# Reading substitutions at a nanobody interface

The target is the single-stranded DNA-binding protein of Thioalkalivibrio.

Target sequence: MAAGGDAMIYASVHGRLGADPVAGETKTGKPMVRASVAIDVTPHNAEEPVWVSLLAFGAAAEALDRAAKGEMVTAQGRMTRGRYTGRDGSLRESWTLIPDAVLTARSARPSGKRRATA

Starting nanobody, numbered sequentially along the chain: QVKLQQSGGGLVQPGGSLRLSCAASESIFIFYDMGWYRQAPGNQRELVATIDPEGDIDYADSVKGRFTISRDNAKNTVYLQMNNLEPGDTAVYYCNLRDRWKASGKKDYWGQGTQVTVSS

All structures and effects on binding described here come from computation, with none measured in an experiment.

## Round 1

What happens with S27Y in CDR1 and D52W in CDR2? The design is predicted to bind more tightly and becomes the current lead. Y27 gives up serine's contact with target Y84, while W52 lies against target K27, as aspartate did. The gain may be indirect: binder I28 now reaches target S94, and binder E54 hydrogen-bonds to the backbone of target K27, although some other contacts disappear.

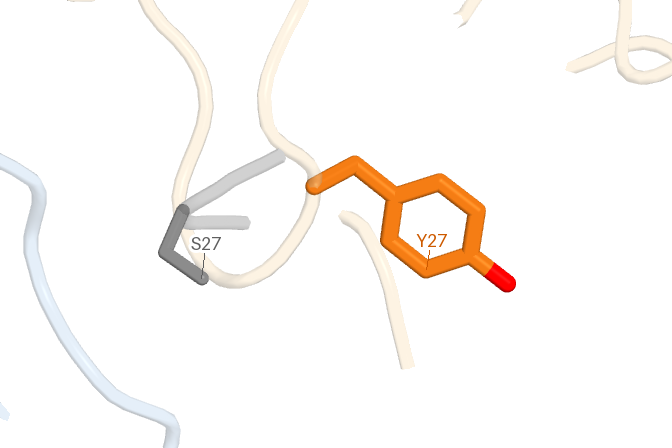
S27Y, with the old binder overlaid on the new pose and no target residue near enough to draw; close-ups show old side chains gray, new ones orange and target residues blue. Only one of the repeated predictions is pictured each time, with dashes for its possible hydrogen bonds; some don't hold up in repeat predictions, and the text doesn't count them.

## Round 2

How do Y32W in CDR1 and R100A in CDR3 fare? Predicted binding is far weaker. In the current lead, Y32 hydrogen-bonds to target R34, and R100 to the backbone of target E25. Tryptophan lacks the hydroxyl and alanine the long polar arm, so either could matter, but the variant has no reliable pose to inspect.

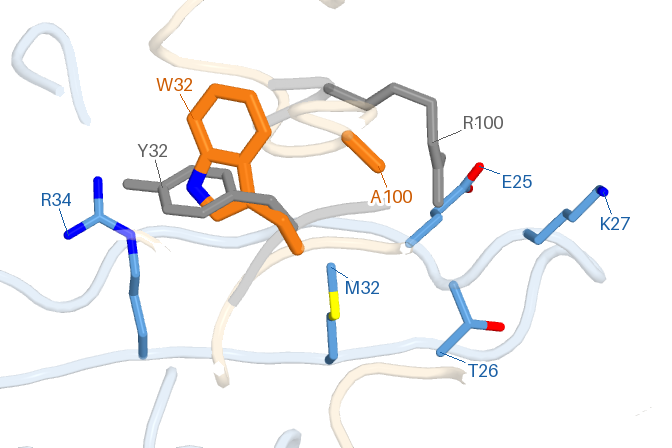
R100A and Y32W beside target E25, T26, K27, M32 and R34.

## Round 3

What follows from F31W, E54L and W101Q, one in each CDR? The modelled interface deteriorates sharply. Binder F31 ordinarily rests on target R34, S53 and L55, and E54 on target T26 and F57. Binder W101 covers target V22 to G24, M32 to R34, and L55. With no convincing placement for the variant, the three effects cannot be separated.

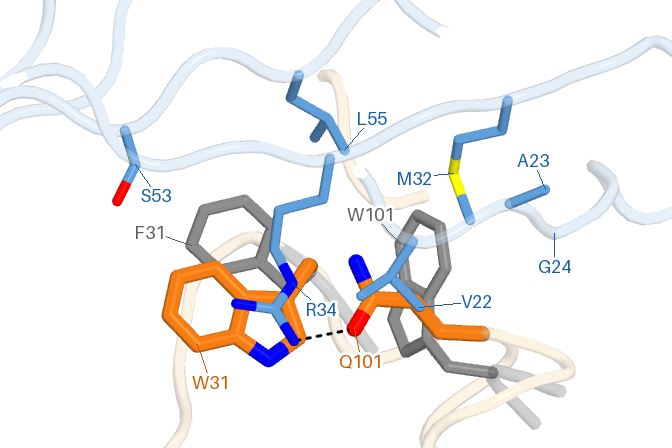
W101Q and F31W among target V22, A23, G24, M32, R34, S53 and L55.

## Round 4

And if F31 stays, with glutamine introduced through E54Q and W101Q? The design is again predicted to bind far more weakly, and its pose is uncertain. The previous loss therefore did not require F31W. Glutamine probably cannot replace tryptophan's broad, flat surface, though removing E54's charge may also contribute.

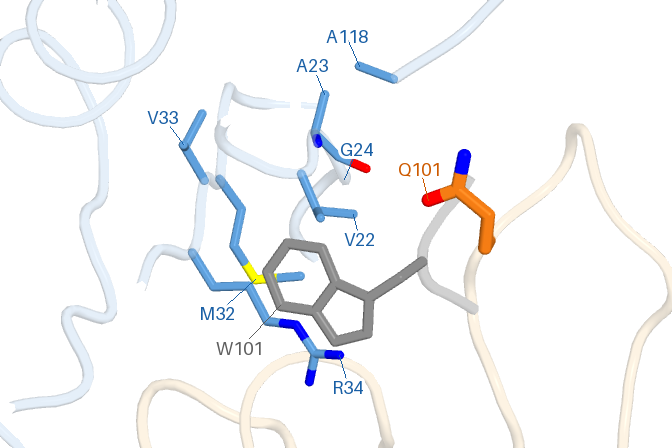
W101Q overlaid on the earlier pose, near target V22 to G24 and M32 to R34.

## Round 5

What about F31N and Y32W in CDR1, with A103W in CDR3? Predicted binding is much weaker, and no dependable pose emerges. Asparagine removes the ring that lay on target L55, while W32 lacks the hydroxyl suited to target R34. Binder A103 only grazed target V22, so the extra bulk there has an unclear role.

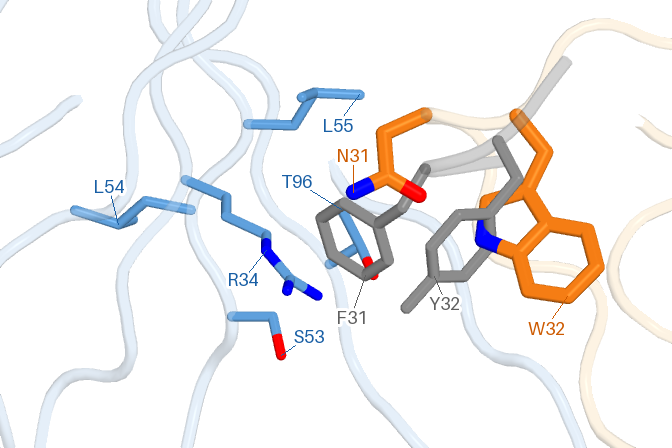
F31N and Y32W near target R34, S53, L55 and T96.

## Round 6

How does the nanobody respond to I28M in CDR1 and K102I in CDR3? Predicted binding is essentially unchanged, so the current lead stays. The flexible M28 keeps target S94 and adds target G82 and Y84. I102 loses lysine's contacts with target A23 and E25, including a backbone hydrogen bond to A23. Gain and loss may cancel.

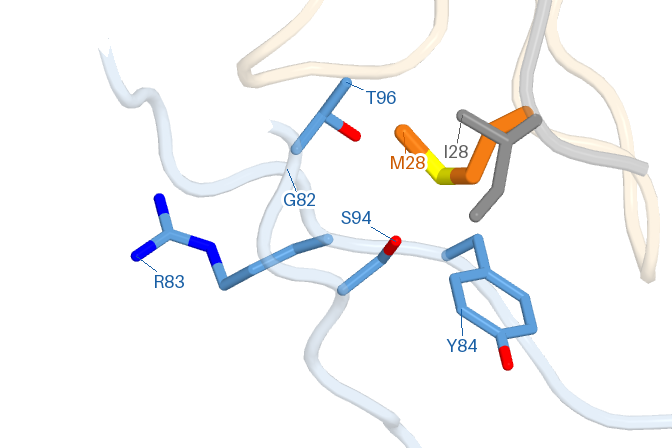
I28M beside target G82, R83, Y84, S94 and T96.

## Round 7

What do the conservative substitutions F31L and W101Y do? The design is predicted to bind more weakly. L31 keeps only target L55, dropping R34 and S53, and Y101 no longer reaches target V33 or L55. Binder Y32 also loses its hydrogen bond to target R34. This patch seems to reward the coverage of the larger originals.

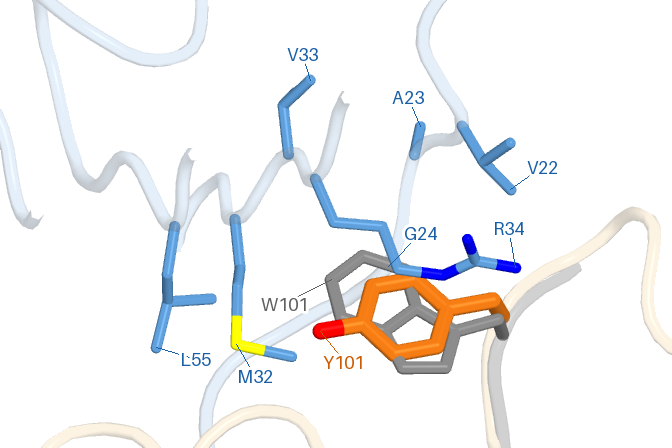
W101Y against target V22 to G24, M32 to R34, and L55.

## Round 8

What comes of I28D together with W52D, which restores the original aspartate? The modelled interface improves, making this the current lead. Where isoleucine simply rested on target S94, D28 hydrogen-bonds to it and also contacts target Y84. D52 only brushes target T26 and K27, but nearby binder E54 exchanges its hydrogen bond to target K27 for a salt bridge with target K30. Either region could supply the gain.

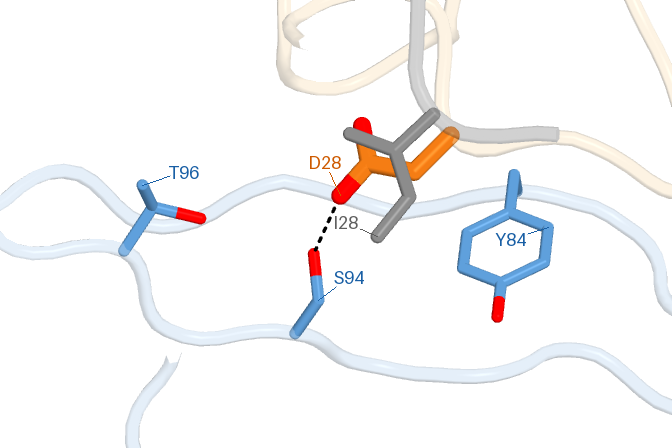
I28D near target Y84, S94 and T96.

## Round 9

Where do E26Q and Y32Q, both in CDR1, take the design? Predicted binding becomes far weaker. E26 had a backbone hydrogen bond with target T85 and a salt bridge with target R87, while Y32 lightly touched target R34. Neither glutamine holds a steady contact. Binder D28 leaves target Y84 and S94 to pair with target R34, suggesting that the loop has shifted.

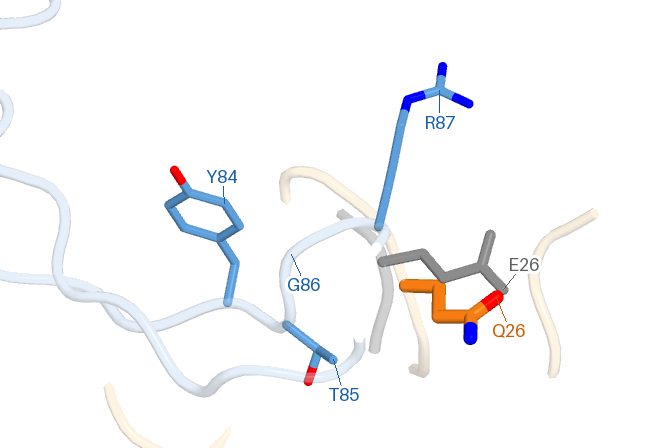
E26Q alongside target Y84, T85, G86 and R87.

## Round 10

What is the effect of Y27S in CDR1, P53V in CDR2 and K106L in CDR3? Predicted binding is stronger, and all three carry into the current lead. Proline lay on target M32 and F57, whereas V53 sits on target L55 and F57, a plausible hydrophobic match. Position 27 barely meets the target with either residue, and 106 has no steady contact. Valine is the most visible explanation, but it is not tested alone.

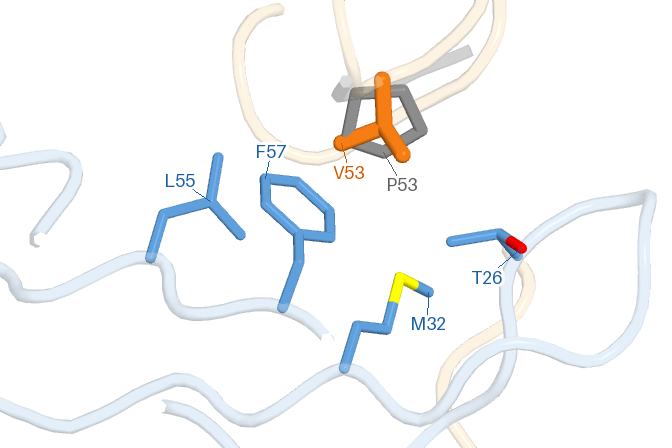
P53V among target T26, M32, L55 and F57.

## Round 11

How do I30H in CDR1 and D58M in CDR2 compare with the current lead? The modelled interface deteriorates. I30 rested on target T96, while the more polar histidine only skims target L55 and T80. Uncharged M58 cannot keep aspartate's salt bridge with target K27. Both losses could count.

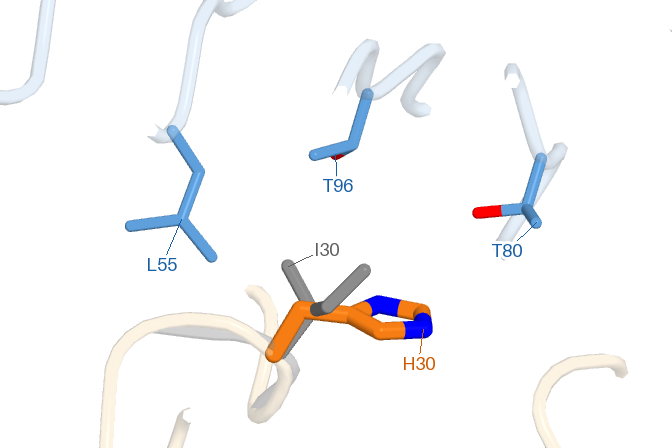
I30H near target L55, T80 and T96.

## Round 12

What results from the charge reversal E26K, paired with D56E in CDR2? The design is predicted to bind about as tightly, and the current lead is retained. K26 preserves both the backbone hydrogen bond with target T85 and the contact with target R87, so negative charge appears unnecessary here. Position 56 loses only a glancing touch on target K27.

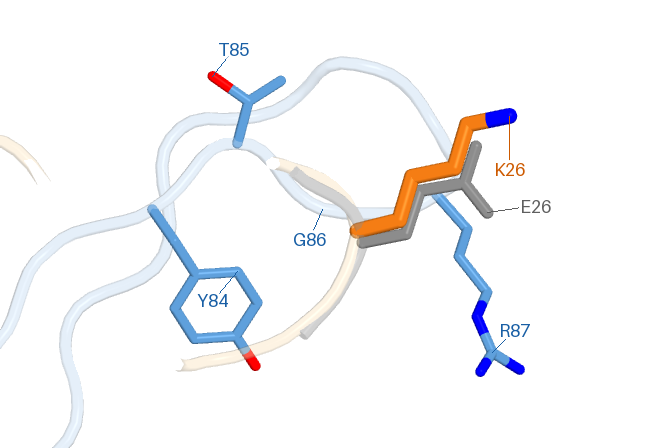
E26K alongside target Y84, T85, G86 and R87.

## Round 13

What do D28V and Y32M bring to CDR1? Predicted binding is far weaker. V28 loses target Y84 and S94, and binder M32 loses tyrosine's light touch on target R34. Backbone hydrogen bonds from binder E26 to target T85 and from framework N73 to target R83 also vanish, although binder A74 takes over the latter. The disturbance seems to spread beyond the substituted residues.

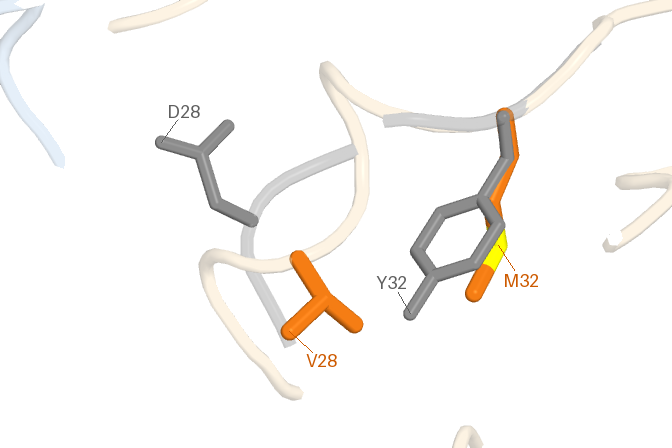
D28V and Y32M, with the old binder overlaid on the new pose and no target residue near enough to draw.

## Round 14

How does D28I fare alongside E54Q and G55D in CDR2? The modelled interface deteriorates greatly. I28 lets go of target Y84 and S94. Neutral Q54 keeps target F57 but loses the salt bridge with target K30. Binder position 55 makes no steady contact before or after, though replacing glycine could restrict the loop.

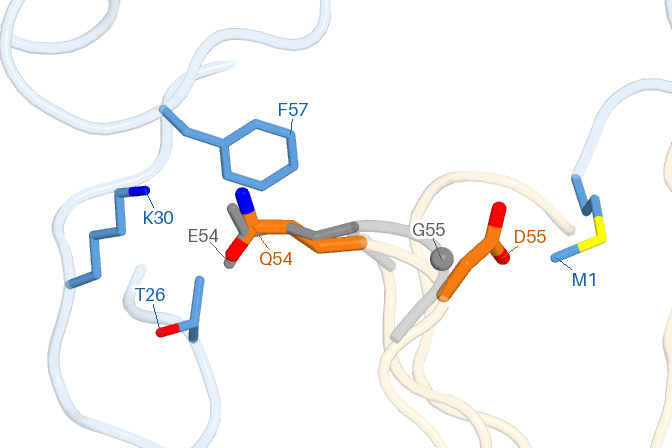
E54Q and G55D near target T26, K30 and F57.

## Round 15

What if position 28 takes serine through D28S, with K102R in CDR3? Predicted binding holds about level, leaving the current lead in place. S28 stays against target Y84 without the hydrogen bond to target S94, so that bond looks dispensable. R102, like lysine, keeps the backbone hydrogen bond with target A23.

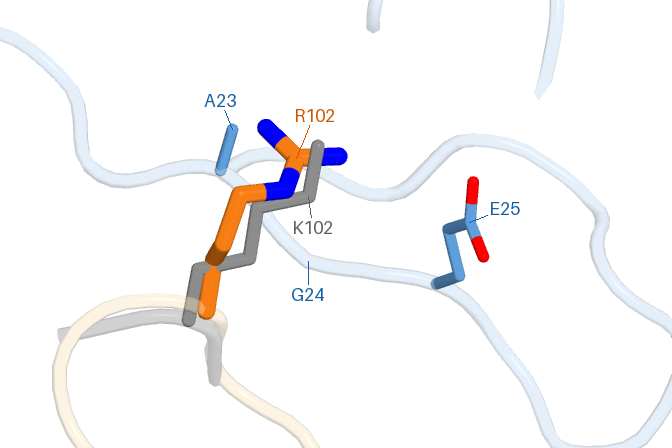
K102R beside target A23, G24 and E25.

## Round 16

What follows from F31G, D56T and W101L? The design is predicted to bind much more weakly. G31, with no side chain, barely meets target M32 and L55, and L101 retains only target V22, M32 and R34. T56 gives up just a faint contact with target K27, so the missing aromatic rings are the likelier cause.

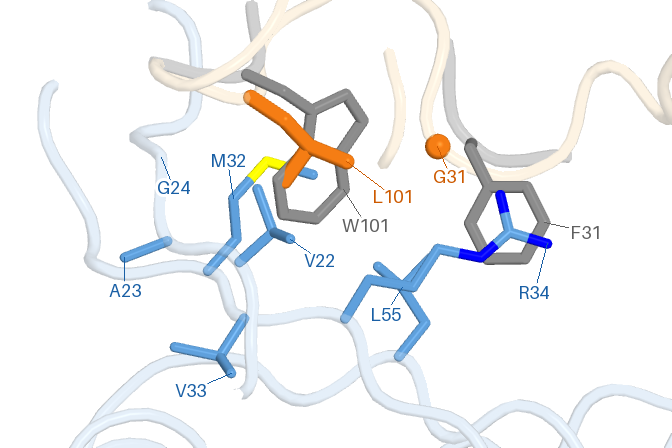
W101L and F31G among target V22 to G24, M32 to R34, and L55.

## Round 17

What happens when CDR2 receives D52S and D58K? Predicted binding is weaker. In the current lead, both aspartates form salt bridges with target K27. Neither replacement keeps a steady contact, and K58 may repel that lysine. Binder E54 also loses its salt bridge with target K30.

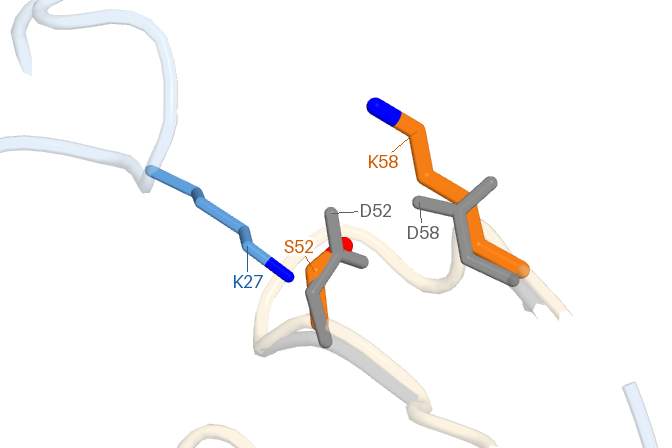
D52S and D58K around target K27.

## What this target wants

The best design is the one from round 10. It differs from the start by I28D, P53V and K106L, has a confidently modelled interface, and is predicted to bind far more tightly.

Its sequence: QVKLQQSGGGLVQPGGSLRLSCAASESDFIFYDMGWYRQAPGNQRELVATIDVEGDIDYADSVKGRFTISRDNAKNTVYLQMNNLEPGDTAVYYCNLRDRWKASGLKDYWGQGTQVTVSS

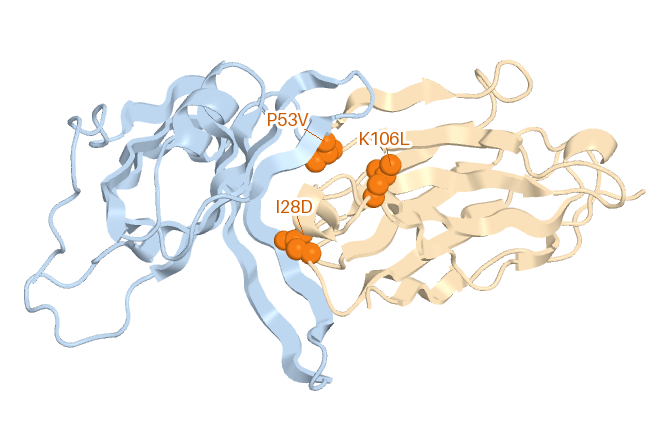
The final complex, with the target pale blue, the binder pale orange and side chains that differ from the start as orange spheres.

The predictions favor large aromatics at the center: binder W101 across target V22 to G24, M32 to R34 and L55, with binder F31 beside it. Binder V53 adds a hydrophobic contact with target L55 and F57, and binder I30 rests on target T96. They also favor an acidic CDR2, with D52 and D58 meeting target K27, and E54 meeting target K30.

At binder position 28, aspartate or serine against target Y84 appears suitable. Binder positions 26, 73 and 102 form backbone hydrogen bonds with target T85, R83 and A23, which may explain why lysine is tolerated at 26 and arginine at 102.

The predictions argue against shrinking F31 or W101, removing the negative charge at 54 or 58, and returning to valine or isoleucine at 28. They also favor keeping binder Y32: despite its slight contact, every variant replacing it is predicted to bind far more weakly. Because substitutions always come in groups here, each preference remains an inference.